# Nanobody substitutions against a Haliotis thioredoxin-like protein

The target was a thioredoxin-like protein from Haliotis, possibly a single domain of it.

Target sequence: MRHVRTRVDFDESLAVNHGKLVVVDFYRDGCPACKEMTPFLEFLSKDFMYRDIVFLKVNVDVNQETATACNVTFLPTFKFYRSRREVDQIEGADQSQLVAKIQKHM

Starting nanobody, numbered sequentially: QVQLQESGGGLVQPGGSLRLSCAASGFPIDSANMGWFRQAPGKEREFVAASFWYDGSTNYADSVKGRFTISTDNAKNTVYLQMNSLNSGDTAVYYCAAASLASWNTFRRENVNYWGQGTQVTVSS

Here is the predicted structure of the unmutated complex.
């Protein structure tokens, strides 16, 4: 999974993946719920059926500008983008909801 | 190109055993959950067995539990179904199936992404 460290890199990542579903994991080091979701997200990223989905990670302490611009107020937060537009989000560590939202938007 | 190719079917006496193989090409079998379905004449295709990569668990239809075993060989990119204590109710075409890793607790016919061609198993008295 790709770590996005600046607002410019975030905007470029959405731009180069135009037409693909982009799933962004907003997290913080030391967040237990965030740490629980990391192995699950890594597992999903290996799914052959998900091979055209882009998974990004944003550490909110490293990339504060992006977290602010996206109005991230709860961790973990997963945001779903298509063609640079947010199409959905999840606040909290919910594996079943993550899968359901991926299926909805893929 | 994704392909699932079954083999090992045939004619067997009641109480006998068979091992079915499903060779996958076009994807690594550990990038999808793998399973087996079967279809008897005039019936809908029904679940037999599944293997789930997230927790390494397996699940079986009640009618085959204790008699059938699903297994994998990543080096050969192949899934197996060991069928023991066969009876006439096991006569069917057996299909290999691949589904999303996200189907970690349900391996339903509607959610299967790829099917094999099928191999006939006939249990004759």
């Amino acid at each position: 999974m790709r770590h996005v460290r600046t607002r410019v890199d975030f905007d470029e990542s959405l731009a180069v993946n135009h037409g693909k579903l982009v799933v962004v994991d907003f997290y913080r080091d030391g967040c237990p719920a965030c740490k629980e979701m990391t192995p699950f997200l890594e597992f999903l990223s290996k799914d052959f059926m998900y091979r055209d989905i882009v998974f990004l990670k944003v550490n909110v302490d490293v990339n504060q500008e992006t977290a602010t611009a996206c109005n991230v107020t709860f961790l973990p937060t997963f945001k779903f983008y298509r063609s640079r537009r947010e199409v959905d989000q999840i606040e909290g560590a919910d594996q079943s909801q993550l899968v359901a939202k991926i299926q909805k938007h893929m | 190109q994704v392909q699932l190719q079954e083999s090992g079917g045939g004619l067997v006496q009641p109480g006998g055993s068979l091992r079915l193989s499903c060779a996958a090409s076009g994807f690594p079998i550990d990038s999808a959950n793998m399973g087996w379905f079967r279809q008897a004449p005039g019936k809908e295709r029904e679940f037999v067995a599944a293997s789930f990569w997230y927790d390494g668990s397996t699940n079986y239809a009640d009618s085959v539990k204790g008699r059938f075993t699903i297994s994998t060989d990543n080096a050969k990119n192949t899934v197996y179904l060991q069928m023991n204590s066969l009876n006439s109710g096991d006569t069917a075409v057996y299909y290999c199936a691949a589904a999303s890793l996200a189907s970690w607790n349900t391996f339903r016919r509607e959610n299967v992404n790829y099917w094999g061609q099928g191999t006939q198993v006939t249990v004759s008295s």

All structures and binding outcomes here were computed by a model, and none was measured.

## CDR1 and CDR3

The predicted change in binding for A32S was a large decrease. A32, in CDR1, only grazed target M49, and the serine mutant could not be placed reliably on the target. A hydroxyl may be unwelcome beside methionine, but so faint a contact did not explain the size of the loss.

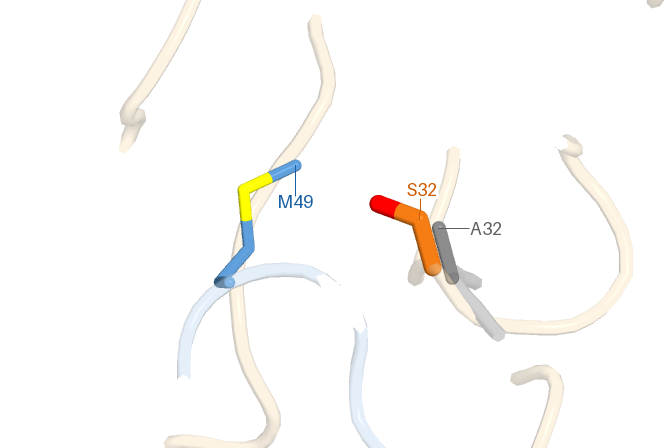
A32S near target M49, with the old side chain in gray, the new one in orange and target residues in blue. The close-ups each come from a single predicted structure, whose polar contacts are dashed; the discussion ignores those that don't recur across predictions.

With the starting design as the baseline, A98R with S100H sharply lowered predicted affinity. In CDR3, A98 had brushed target M49, while S100 had rested against M49 and hydrogen-bonded to target D47. No dependable complex emerged. Either larger side chain could have crowded the target loop.

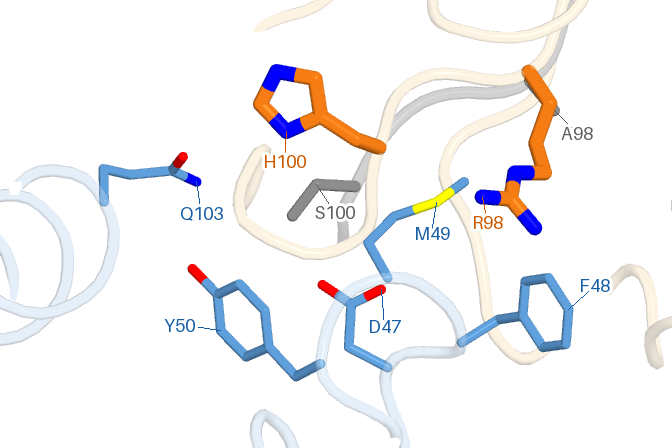
A98R and S100H, overlaid on the earlier pose, with target D47, F48, M49, Y50 and Q103.

Following S31D and L101G, predicted binding was greatly reduced. S31 in CDR1 had lain against target F48, sharing a backbone hydrogen bond with it. L101 in CDR3 had contacted target F43 and D47, with its backbone hydrogen-bonded to D47. The mutant's placement was uncertain. Glycine removed a hydrophobic side chain and aspartate added charge near an aromatic ring, but their effects could not be separated.

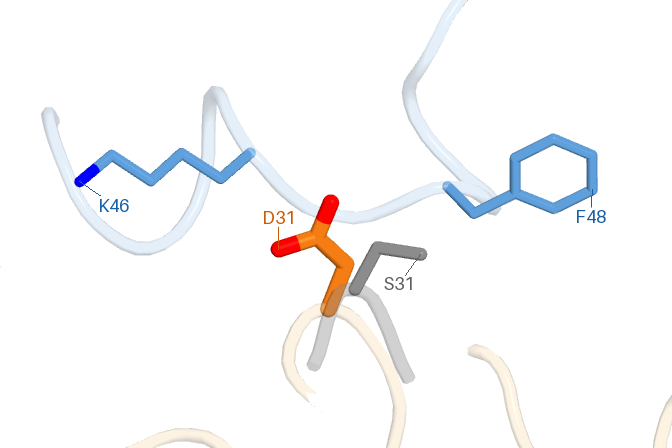
S31D, overlaid on the earlier pose, with target K46 and F48.

N113L appeared strongly unfavorable to modelled binding. N113, in CDR3, had leaned on target M49. Leucine would ordinarily suit a methionine neighbor, yet no convincing binding mode was found, suggesting that hydrophobicity alone was not enough.

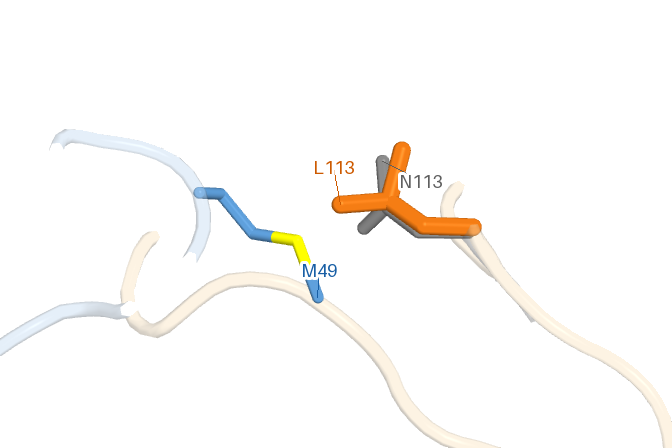
N113L, overlaid on the earlier pose, with target M49.

For S100L with L101P, the computed change in binding was a steep decrease, with no reliable complex. Leucine could not reproduce the S100 side chain's hydrogen bonding near target D47. Proline lacks a backbone NH and restricts loop shape, which may have disturbed the backbone bond from position 101 to D47.

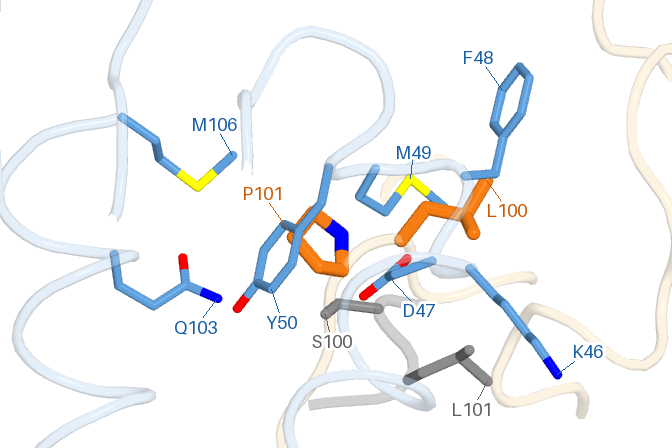
S100L and L101P, overlaid on the earlier pose, with target residues including D47, F48, M49 and Y50.

Relative to the starting design, D30S with N113D lowered predicted affinity by a wide margin and left the binding mode unresolved. D30 in CDR1 had made no consistent target contact. N113D put a charge where asparagine had met target M49, a plausible cost, although an indirect effect of D30S remained possible.

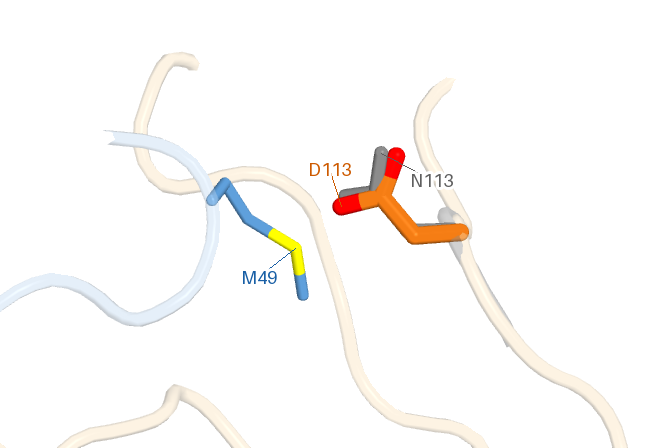
N113D, overlaid on the earlier pose, with target M49.

After F27H and L101F, modelled binding was much weaker. F27 in CDR1 had lain against target F48, and L101 against target F43 and D47. Histidine offered F48 a smaller, more polar ring, while phenylalanine added bulk at 101. Without a trustworthy complex, neither substitution could be singled out.

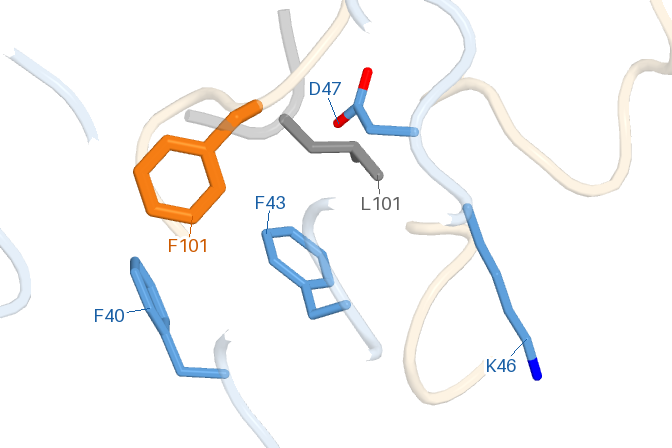
L101F with target F40, F43, K46 and D47.

A98V seemed highly unfavorable to predicted binding, and the mutant had no well-defined placement. A98 had made only marginal contact with target M49. Together with the arginine-containing mutant, this suggested little room for a larger residue, though the contacts did not demonstrate it. The starting sequence remained the working design.

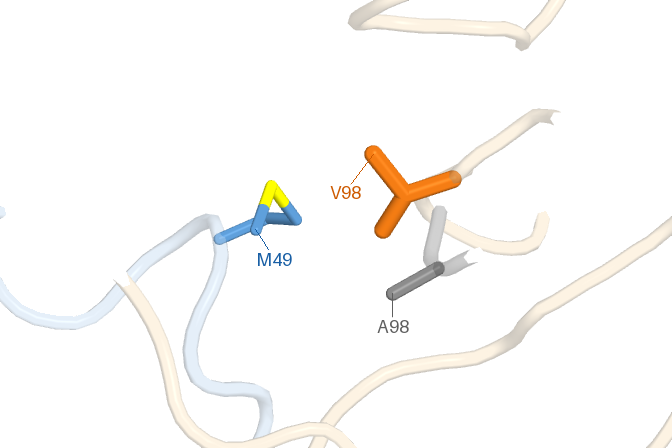
A98V with target M49.

## CDR3 and the target helices

The predicted change in binding for L101F with N113Y was an increase, and this mutant became the working design. Where leucine had contacted target F43 and D47, F101 nestled among target F40, F43, L44 and V99, a hydrophobic helical surface well suited to an aromatic ring. Its backbone kept the hydrogen bond to D47 and added one to target Y50. Y113 retained the contact with target M49 and also reached target M106.

Elsewhere, binder W53 gained contact with target K46 and D47, including a hydrogen bond to D47. Binder Y54 left target F40, A102 left target V99, and S100 lost its bond to D47. Neither substitution could be credited alone, but the result suggested that F27H had contributed to the earlier loss with L101F.

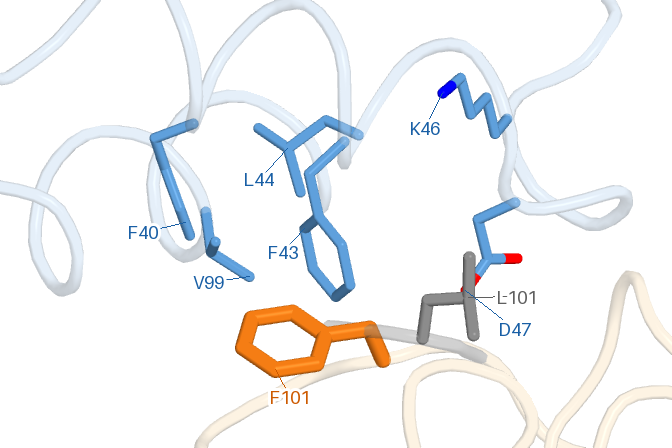
L101F with target F40, F43, L44, K46, D47 and V99.

Against this new baseline, Y113F raised predicted affinity and was carried into the working design. Phenylalanine met target M49 and M106 just as tyrosine had, and binder S100 gained a hydrogen bond to target Q103. The hydroxyl was evidently dispensable, and a plain ring may have suited the nonpolar methionines better.

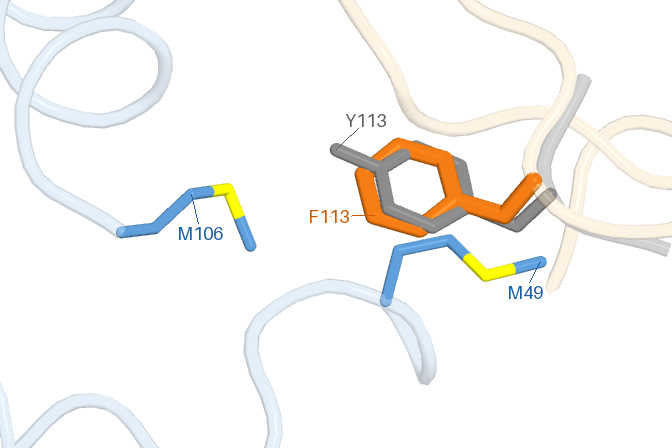
Y113F with target M49 and M106.

Following F101I, computed binding was markedly reduced, and no credible complex remained. Isoleucine is hydrophobic, but smaller and branched close to the backbone. It probably could not span target F40, F43, L44 and V99 as the ring had.

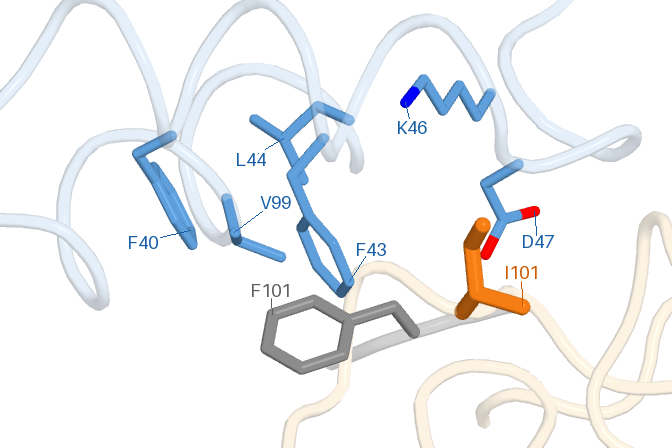
F101I, overlaid on the earlier pose, with target residues including F40, F43, L44 and V99.

F101L with S103Y appeared very unfavorable to predicted binding. The nanobody shifted, and L101 contacted target F43, K46 and D47, giving up F40, L44, V99 and the backbone bond to Y50. Binder position 103 made no lasting contact as either serine or tyrosine.

Binder W53 lost its hold on target K46 and D47, while the starting contacts of binder Y54, S100 and A102 with target F40, D47 and V99, respectively, returned. This reversal suggested that F101 supported the newer arrangement, although S103Y may have contributed.

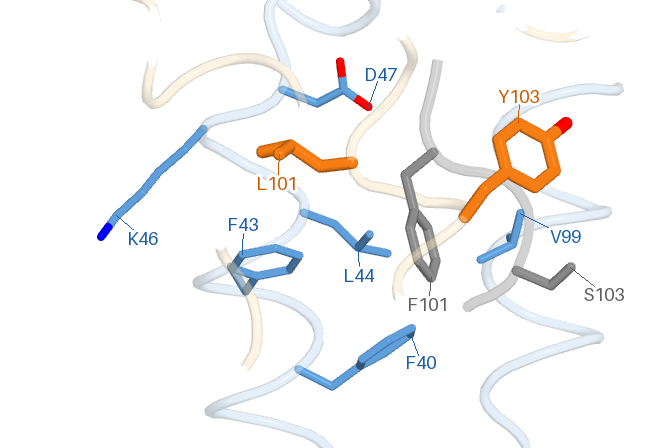
F101L and S103Y with target F40, F43, L44, K46, D47 and V99.

## CDR2 and CDR3 around target F43

For Y54I, the modelled change in binding was a large decrease. Y54 in CDR2 had rested on target F43, and the mutant could not be positioned with confidence. A branched aliphatic side chain may have been a poor replacement for ring-to-ring contact.

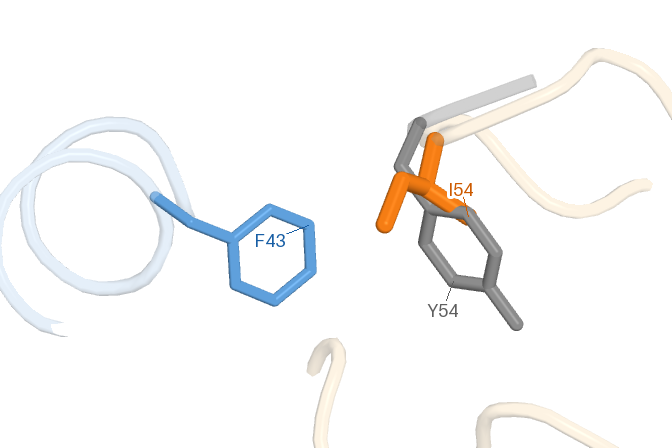
Y54I, overlaid on the earlier pose, with target F43.

Compared with the working design, F101I with W104I greatly lowered predicted affinity and gave no reliable complex. W104 in CDR3 had joined F101 against target F40 and F43, and had hydrogen-bonded to target Q95. Isoleucine offered neither a ring nor a side-chain donor. However, F101I alone had already caused a large predicted loss, so the cost of W104I was unknown.

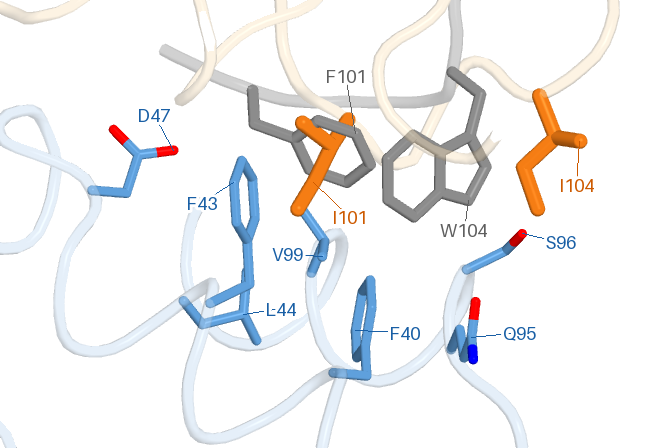
F101I and W104I with target residues including F40, F43, L44, Q95 and V99.

## Around target F48 and Q103

With S31V, predicted binding was reduced. Valine kept both the backbone hydrogen bond and the packing that serine had made with target F48, so the contacts did not account for the decline.

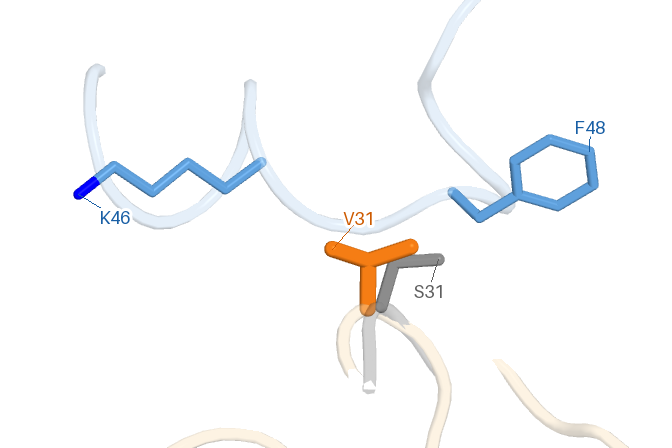
S31V with target K46 and F48.

N111K seemed unfavorable to computed binding. Like asparagine, lysine at this CDR3 position hydrogen-bonded to target Q103, and it also lay against that residue. Binder S31, however, lost its packing with target F48. The longer, charged side chain may have nudged the interface, offsetting its added contact.

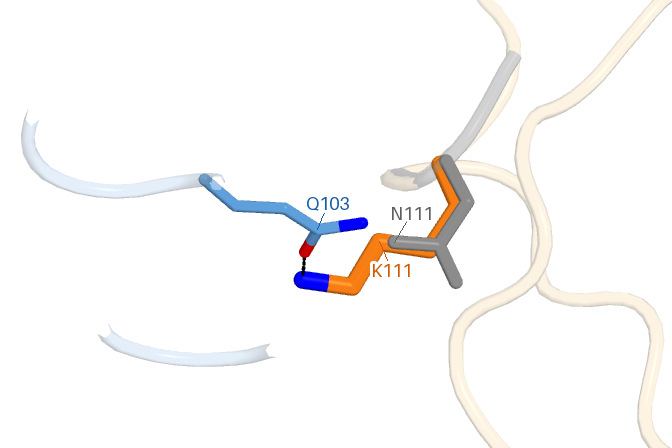
N111K with target Q103.

The predicted change in binding for F27D was a large decrease, with no dependable binding mode. Aspartate replaced the ring that had met target F48 with a small, charged group. As with the histidine-containing mutant, the result was consistent with a preference for a nonpolar ring at position 27.

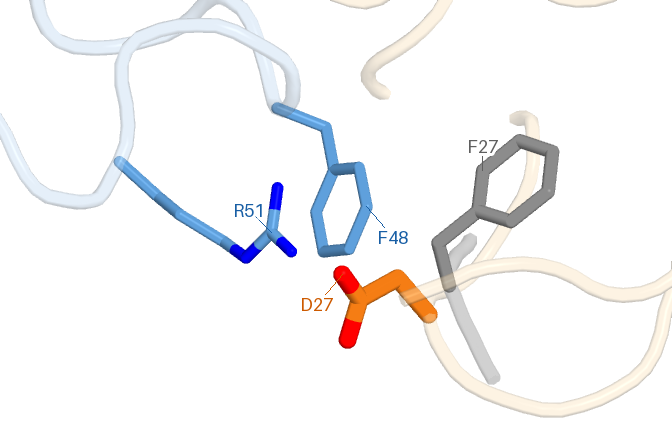
F27D, overlaid on the earlier pose, with target F48 and R51.

## What the target wants from a binder

The best design carried L101F and N113F, the latter reached through tyrosine. It was predicted to bind far better than the starting nanobody, with a confidently modelled interface.

Final sequence: QVQLQESGGGLVQPGGSLRLSCAASGFPIDSANMGWFRQAPGKEREFVAASFWYDGSTNYADSVKGRFTISTDNAKNTVYLQMNSLNSGDTAVYYCAAASFASWNTFRRENVFYWGQGTQVTVSS

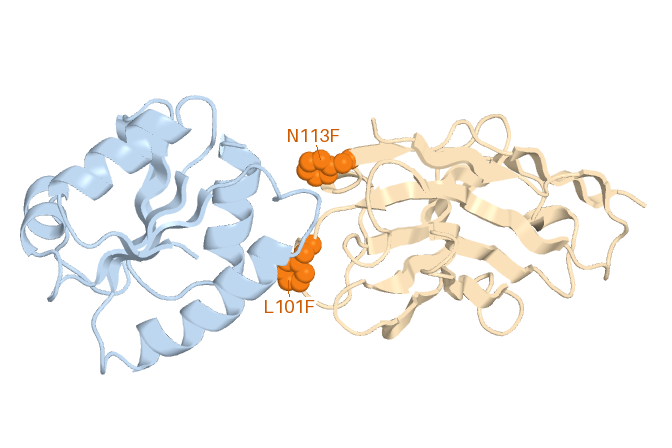
The final complex, with the target in pale blue, the binder in pale orange and side chains differing from the start as orange spheres.

The predictions favored aromatic side chains against the target's hydrophobic surface. Binder F101 was central, covering target F40, F43, L44 and V99 while its backbone bonded to D47 and Y50. Alongside it, phenylalanine was preferred at binder position 113, against target M49 and M106. Binder Y54 on target F43 and F27 on target F48 were best retained. Binder W53 and W104 also covered F43 and hydrogen-bonded to target D47 and Q95, respectively, although neither was tested alone.

Around these rings, the predictions favored keeping compact residues in the binder: S31 against target F48, alanine at 32 and 98, and S100 and N111 as hydrogen-bond partners for target Q103. They disfavored aliphatic replacements for the rings at 54 and 101, a negative charge at 27, and extra bulk at 31, 32, 98 or 111.